# Mutating a nanobody against a bAvd-like domain-containing protein

The target, a bacterial bAvd-like domain-containing protein: MSPRYPIFEHWYKTLDWILGAIEKYPKNARFSIASRIGSISLDAMELLIEAIYTKNRKPILDQFNMQLEKLRIFFRLSHDRRYISTVQYGYISKAIDTAGKMAGGWKKS

The starting nanobody, numbered sequentially along its chain: QVQLVESGGALVQPGGSLRLSCAASGFLSSAKLMRWYRQAPGKEREWVAGMLRVGGYTSYEDSVKGRFTISRDDARNTVYLQMNSLKPEDTAVYYCNVYQKQSYWGQGTQVTVSS

Predicted complex (target, then binder):
Amino acid sequence: MSPRYPIFEHWYKTLDWILGAIEKYPKNARFSIASRIGSISLDAMELLIEAIYTKNRKPILDQFNMQLEKLRIFFRLSHDRRYISTVQYGYISKAIDTAGKMAGGWKKS
Amino acid sequence: QVQLVESGGALVQPGGSLRLSCAASGFLSSAKLMRWYRQAPGKEREWVAGMLRVGGYTSYEDSVKGRFTISRDDARNTVYLQMNSLKPEDTAVYYCNVYQKQSYWGQGTQVTVSS
Repeated sequence: MSPRYPIFEHWYKTLDWILGAIEKYPKNARFSIASRIGSISLDAMELLIEAIYTKNRKPILDQFNMQLEKLRIFFRLSHDRRYISTVQYGYISKAIDTAGKMAGGWKKS
Repeated sequence: QVQLVESGGALVQPGGSLRLSCAASGFLSSAKLMRWYRQAPGKEREWVAGMLRVGGYTSYEDSVKGRFTISRDDARNTVYLQMNSLKPEDTAVYYCNVYQKQSYWGQGTQVTVSS
């Protein structure tokens, strides 16, 4: 069963990238920052699924946007601590911004 | 702890089919995300297919869409990858991955498609 909304395909690919990246964090970060990022990223995907089955999707997409904001903060911290490279940080920042734009468009429809 | 063992890799001719299996030693029914990756010699490991437990949503890398199908059998704690219309560029070691608070990886199974 494949998603029919572009944001699903985008966030699934982004989620996969995120899980691969946090897997490589140092052991001292895995229990804290890495685990939190993984959980937030999966929660975001689940909110997109819920939005399909809810008539009033706006509050759910607002919750999705909140997860994106949390991820922006944690990836900035990850970059500051050198858990991810500048190239990785640029990639994930752009991917999160794209997801936010798609969610904004979906809220208006 | 989740232990994963892949099987089903083989040598096949182009256009052939294979079914890979990934047997999990517990917790597959509680895992949130199941994925297949592959790694060709001298290349980085790349994502191939994934399945979310919630909603049963699947996603595929563009080069395998329509040819590969990920599935699961919770009763047998097994994730599958059905691979059809195999091409030489599909030659790789295939890895199963299960995510539950962290990633768990199998040791891989070799798929070779000889032209």

All structures and binding outcomes described here were computed, not measured.

Round 1. R35P, in the binder's CDR1, was predicted to destabilize the complex with the target. Neither the starting design nor the variant could be placed reliably on the target, so there were no contacts to explain the result. The starting design remained the template, the best design so far and the one on which the next mutation was made.

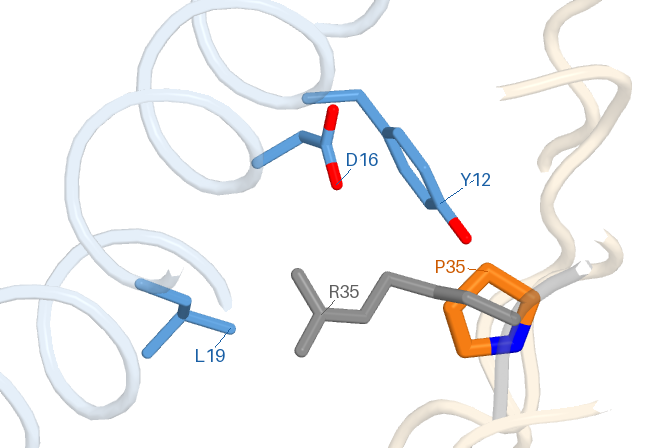
R35P near target Y12, D16 and L19, with the old side chain in gray, the new one in orange and the target's residues in blue. Here and below, any dashes link polar atoms that lie close in one sampled model; the text counts only contacts that most of the models share.

Round 2. According to the prediction, the G55R variant bound the target far better than the template. With glycine at this CDR2 position, the binder had no well-defined binding mode. With arginine it had one, in which R55 lay against target I49 and Y53 and formed a salt bridge with target E50. Arginine probably suited this helical patch because its aliphatic stem can cover nonpolar surface while its charged tip reaches a carboxylate. The variant became the template.

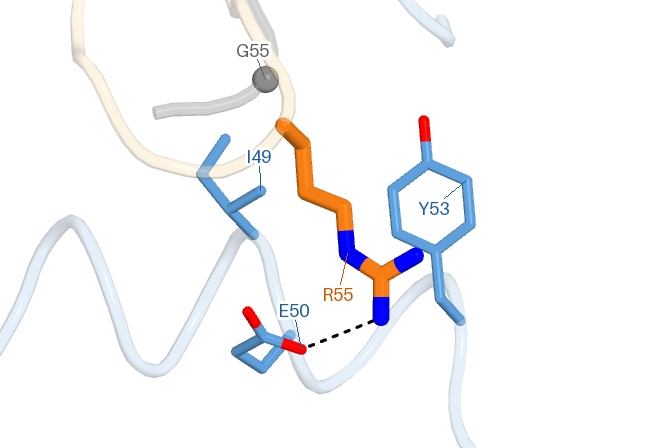
G55R with target I49, E50 and Y53.

Round 3. As a variant of the template, R55L was predicted to be a far weaker binder. Arginine had engaged target I49, Y53 and E50, whereas with leucine the model no longer settled on a position for the binder. Leucine offers nonpolar surface but no partner for E50, which may explain the loss. R55 was kept.

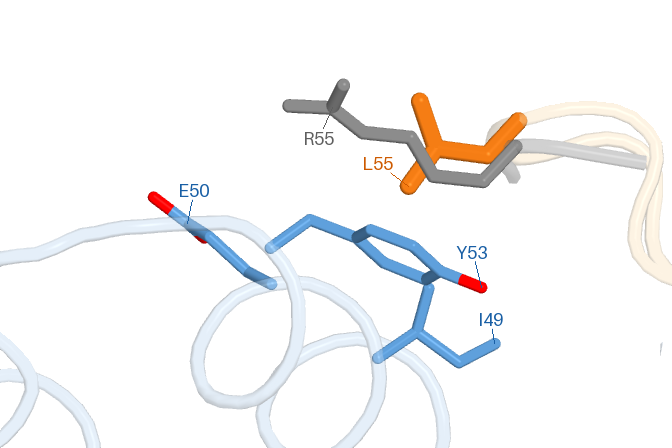
R55L with target I49, E50 and Y53.

Round 4. The computed outcome of K32L, in CDR1, was a less stable complex. Lysine had rested against target E46 and formed salt bridges with both D43 and E46. Leucine touched target L42 instead. The new hydrophobic contact apparently did not repay the loss of charge pairing beside an acidic stretch of helix, and K32 stayed in the template.

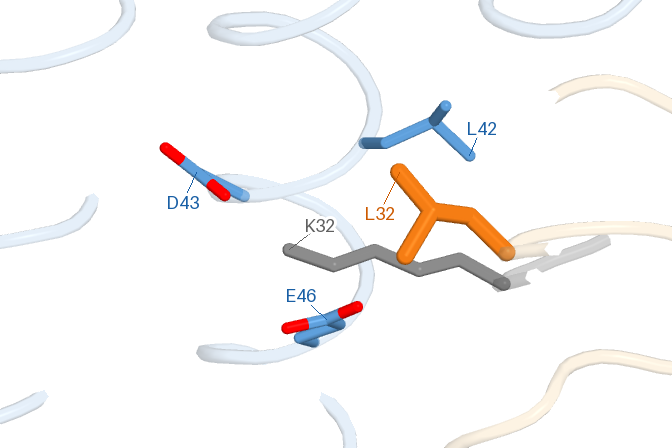
K32L with target L42, D43 and E46.

Round 5. The R55E variant was predicted to bind far worse than the template. The arginine's contacts with target I49, E50 and Y53 gave way to an uncertain binding mode. In the template's arrangement, glutamate would put a negative charge near target E50, so repulsion probably added to the cost of losing the salt bridge. The mutation was discarded.

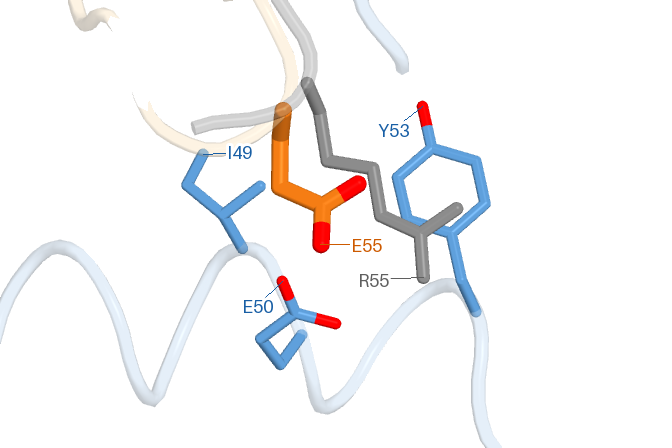
R55E laid onto the earlier design's pose, with target I49, E50 and Y53.

Round 6. Q102F, in CDR3, gave a binder predicted to be about as effective as the template. Glutamine had only grazed target R30 and F31, and phenylalanine sat more fully against both. Elsewhere, binder K32 lost its salt bridge with target E46. The gain and the loss may have cancelled, or this peripheral contact may have mattered little. The template did not change.

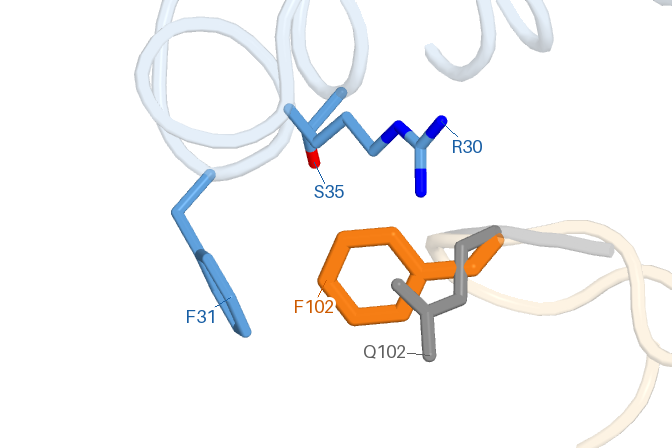
Q102F with target R30, F31 and S35.

Round 7. K101L, also in CDR3, left the predicted stability of the complex essentially unchanged. Lysine had brushed target S35, and leucine brushed S35 and S39. Neither side chain made substantial contact, so the lysine's charge seemed to contribute little, and the small polar serines offered leucine little to bury. K101 was retained.

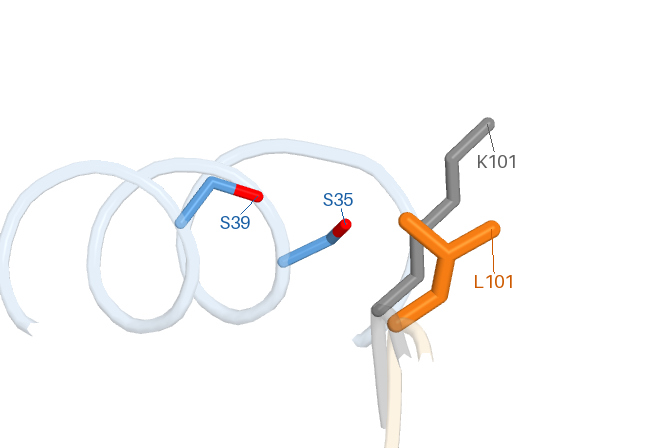
K101L with target S35 and S39.

Round 8. According to the prediction, the Y99H variant bound worse than the template. This CDR3 tyrosine had covered target L19, G38 and L42, while histidine kept only the contact with L42. Binder Y57 also lost contact with target S2. A glycine in a helix leaves room for a flat ring between larger neighbors, and the smaller, more polar imidazole probably filled that space less well. Y99 stayed.

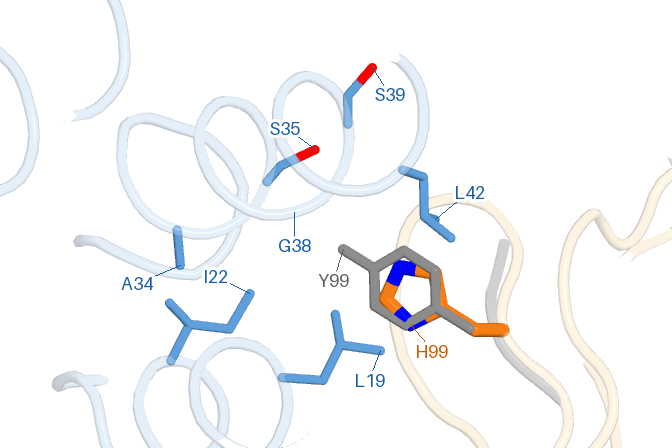
Y99H with target L19, G38, L42 and nearby residues.

Round 9. As a variant of the template, Y99F was expected to bind about equally well. Phenylalanine reproduced the tyrosine's contacts with target L19, G38 and L42. In addition, binder R35 came to touch target L19, and binder Y57 touched target M45, without net benefit. Together with the histidine result, this suggested that the six-membered ring mattered and the hydroxyl was dispensable. The template kept its tyrosine.

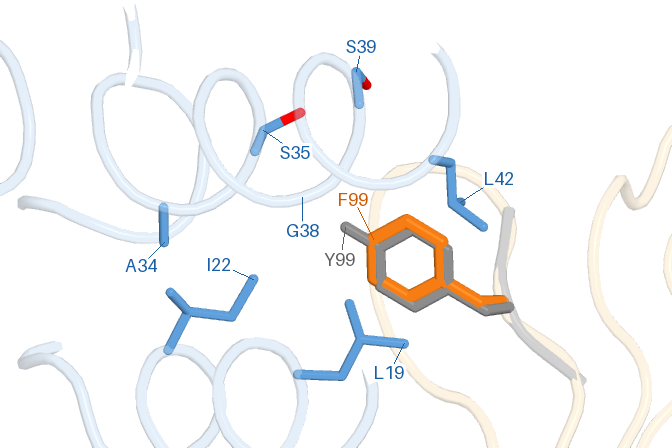
Y99F with target L19, G38, L42 and nearby residues.

Round 10. L33G, in CDR1, was predicted to destabilize the complex severely. Leucine had rested on target L42, and the glycine variant could not be docked with any certainty. Removing the side chain probably left a gap in the hydrophobic contact, and it may also have loosened the loop. The mutation was not carried forward.

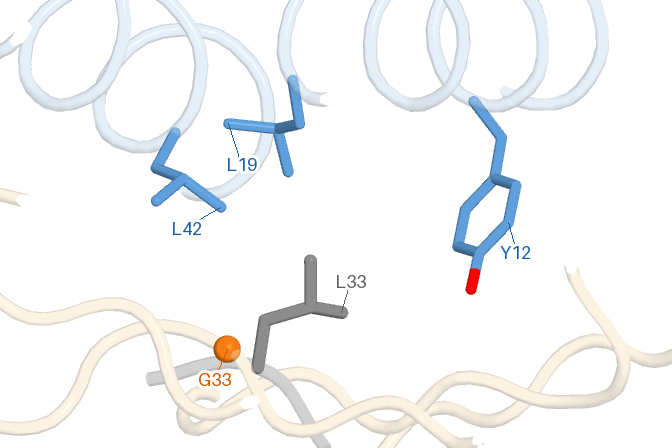
L33G with target Y12, L19 and L42.

Round 11. The R55S variant was computed to bind worse than the template. Serine still touched target I49, but the contact with Y53 and the salt bridge with E50 disappeared. Binder K32 traded its salt bridges with target D43 and E46 for contact with L42, and binder V54 lost contact with target I49. The penalty was milder than with leucine or glutamate, and a defined complex survived. The E50 salt bridge therefore seemed helpful without being strictly required, although the contacts did not explain why serine sustained a complex when glycine and leucine had not. R55 remained.

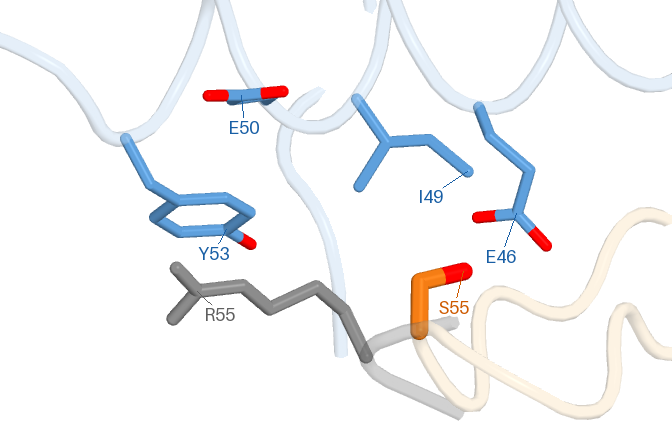
R55S with target E46, I49, E50 and Y53.

Round 12. K101P was predicted to be a weaker binder than the template. Proline, like lysine, only skimmed target S35. Elsewhere, binder L52 gained contact with target I49, and binder Y57 lost contact with target S2. The local contacts did not account for the decline. Since leucine had been tolerated here, proline's restriction of the CDR3 backbone was a plausible cause. The template was unchanged.

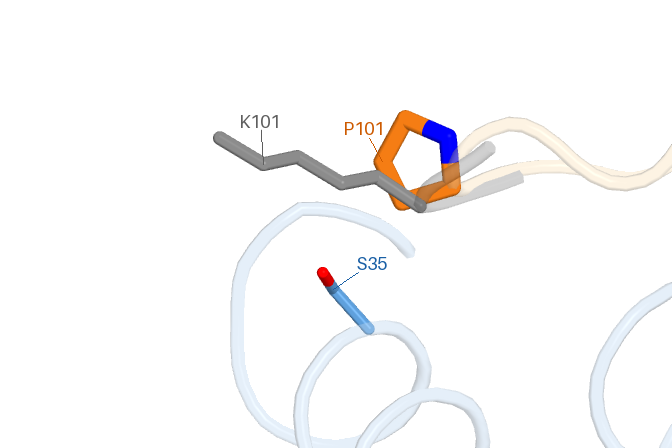
K101P with target S35.

Round 13. The modelled outcome of L33I was a less stable complex. Isoleucine touched target L42, as leucine had. Binder R35 gained contact with target L19, but the framework residue W47 lost its hydrogen bond to target Y12. Isoleucine has the same size as leucine but branches closer to the backbone, which may have shifted the surrounding interface. Alongside the glycine result, this suggested that both bulk and shape mattered, and L33 was kept.

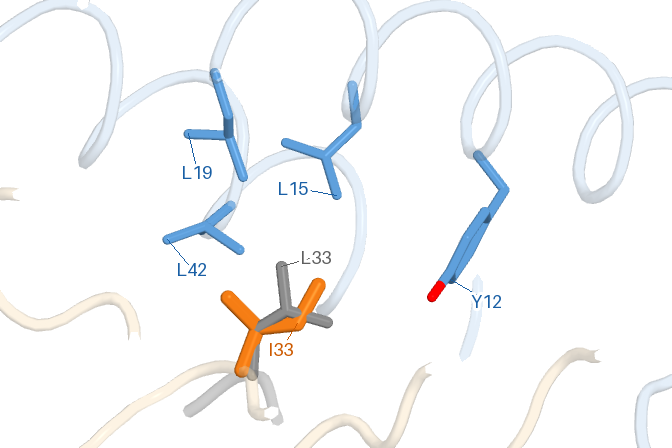
L33I with target Y12, L15, L19 and L42.

Round 14. According to the prediction, the Y99I variant bound far worse than the template. Tyrosine had spanned target L19, G38 and L42, whereas isoleucine left the binder without a reliable placement. Hydrophobicity alone was apparently insufficient. Phenylalanine had been equivalent, histidine poorer and isoleucine much poorer, a series consistent with a site that favors a flat, largely nonpolar ring. Y99 was retained.

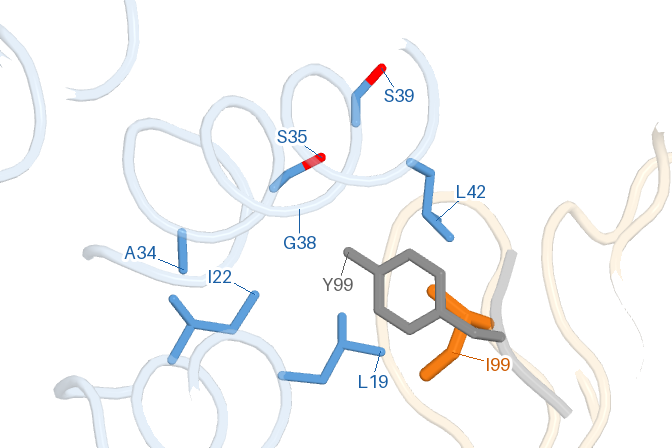
Y99I with target L19, G38, L42 and nearby residues.

Round 15. As a variant of the template, R55F was a far weaker binder in the prediction. The arginine's interactions with target I49, E50 and Y53 were replaced by no dependable arrangement at all. A ring might seem a natural partner for I49 and Y53, but phenylalanine fared as leucine had. Both results suggested that a bulky nonpolar side chain was poorly accommodated beside the charged E50. The template kept R55.

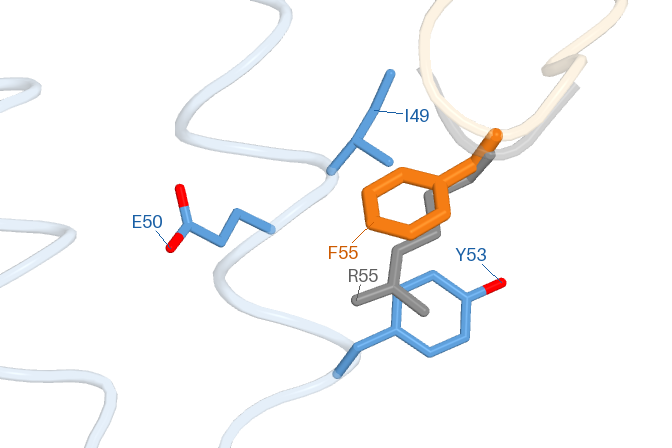
R55F with target I49, E50 and Y53.

Round 16. G50E, in CDR2, was predicted to destabilize the complex greatly. Glycine had made only slight contact with target Y12, and with glutamate the binding mode became uncertain. Slight contact need not mean spare room: glycine may have allowed Y12 to approach the binder closely, leaving no space for a larger, charged side chain. This one substitution could not separate size from charge. G50 stayed.

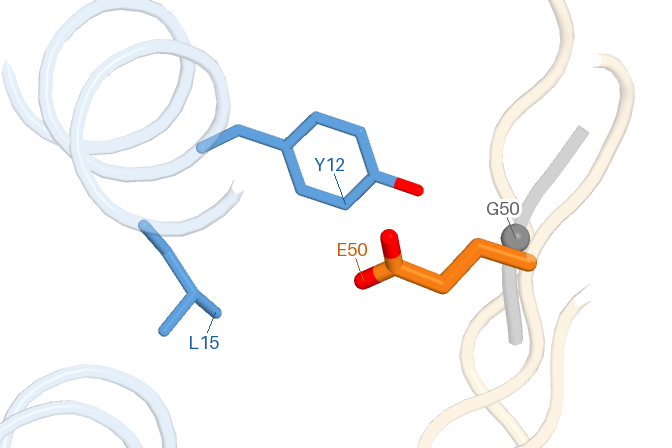
G50E with target Y12 and L15.

Round 17. The L52F variant was computed to bind better than the template. Leucine at this CDR2 position had touched only target M45. Phenylalanine kept that contact and also reached target Y12, L15, L42 and I49. The larger ring probably filled a hydrophobic hollow between target helices that leucine had left partly empty. This variant, carrying G55R and L52F, became the template.

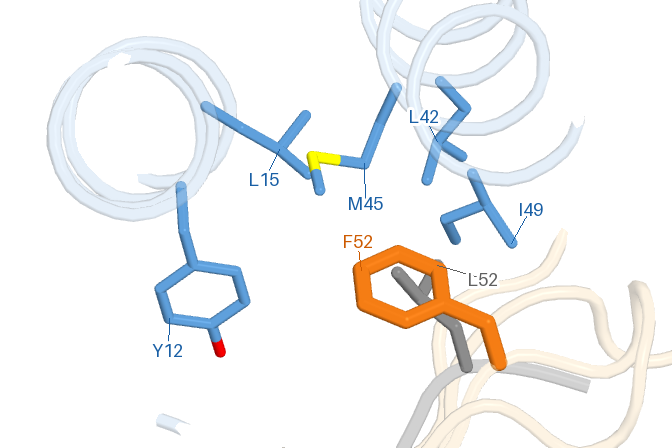
L52F with target Y12, L15, L42, M45 and I49.

Round 18. As a variant of the template, K32R was predicted to be a stronger binder. In the template containing F52, lysine formed a salt bridge with target D43 only. Arginine paired with both D43 and E46, hydrogen-bonded to target S39 and lay against target L42. Its longer reach and broad guanidinium group probably let it combine the charge pairing of lysine with the L42 contact that leucine had made in round 4. The mutation was carried forward.

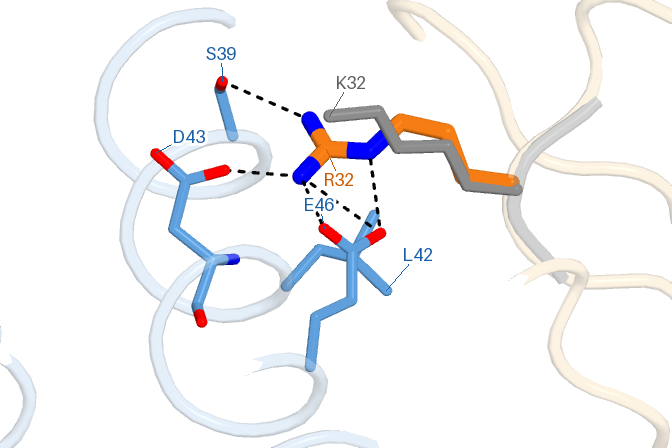
K32R with target S39, L42, D43 and E46.

The best design overall carried K32R, L52F and G55R. It was predicted to bind far better than the starting nanobody, and its interface was modelled with confidence.

Its sequence: QVQLVESGGALVQPGGSLRLSCAASGFLSSARLMRWYRQAPGKEREWVAGMFRVRGYTSYEDSVKGRFTISRDDARNTVYLQMNSLKPEDTAVYYCNVYQKQSYWGQGTQVTVSS

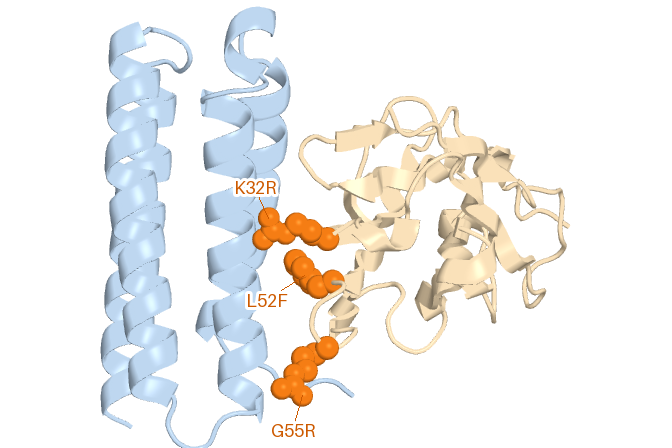
The whole final complex, with the target in pale blue, the binder in pale orange and the side chains that differ from the start as orange spheres.

Taken together, the predictions favored a binder that filled the target's hydrophobic helical surface and met the adjacent acids with positive charge. In the nonpolar center, they favored phenylalanine at binder position 52, against target Y12, L15, L42, M45 and I49, and leucine at position 33, against target L42. Position 99 called for tyrosine or phenylalanine over target L19, G38 and L42. Arginine was the preferred residue both at position 55, beside target E50, and at position 32, beside target D43 and E46.

Other binder residues supported the final modelled interface. R35 formed a salt bridge with target D16, and the framework residues Y37, W47 and W105 hydrogen-bonded to target D16, Y12 and E23, respectively. V54 and Y57 flanked target I49. Apart from R35, these positions were never mutated, so their individual importance was untested. Extra hydrophobicity at the peripheral positions 101 and 102 brought no predicted gain.

The predictions argued against acidic or bulky nonpolar residues at position 55 and, less strongly, serine. They also disfavored leucine at 32, glycine or isoleucine at 33, histidine or isoleucine at 99, glutamate in place of G50, and proline at 35 or 101.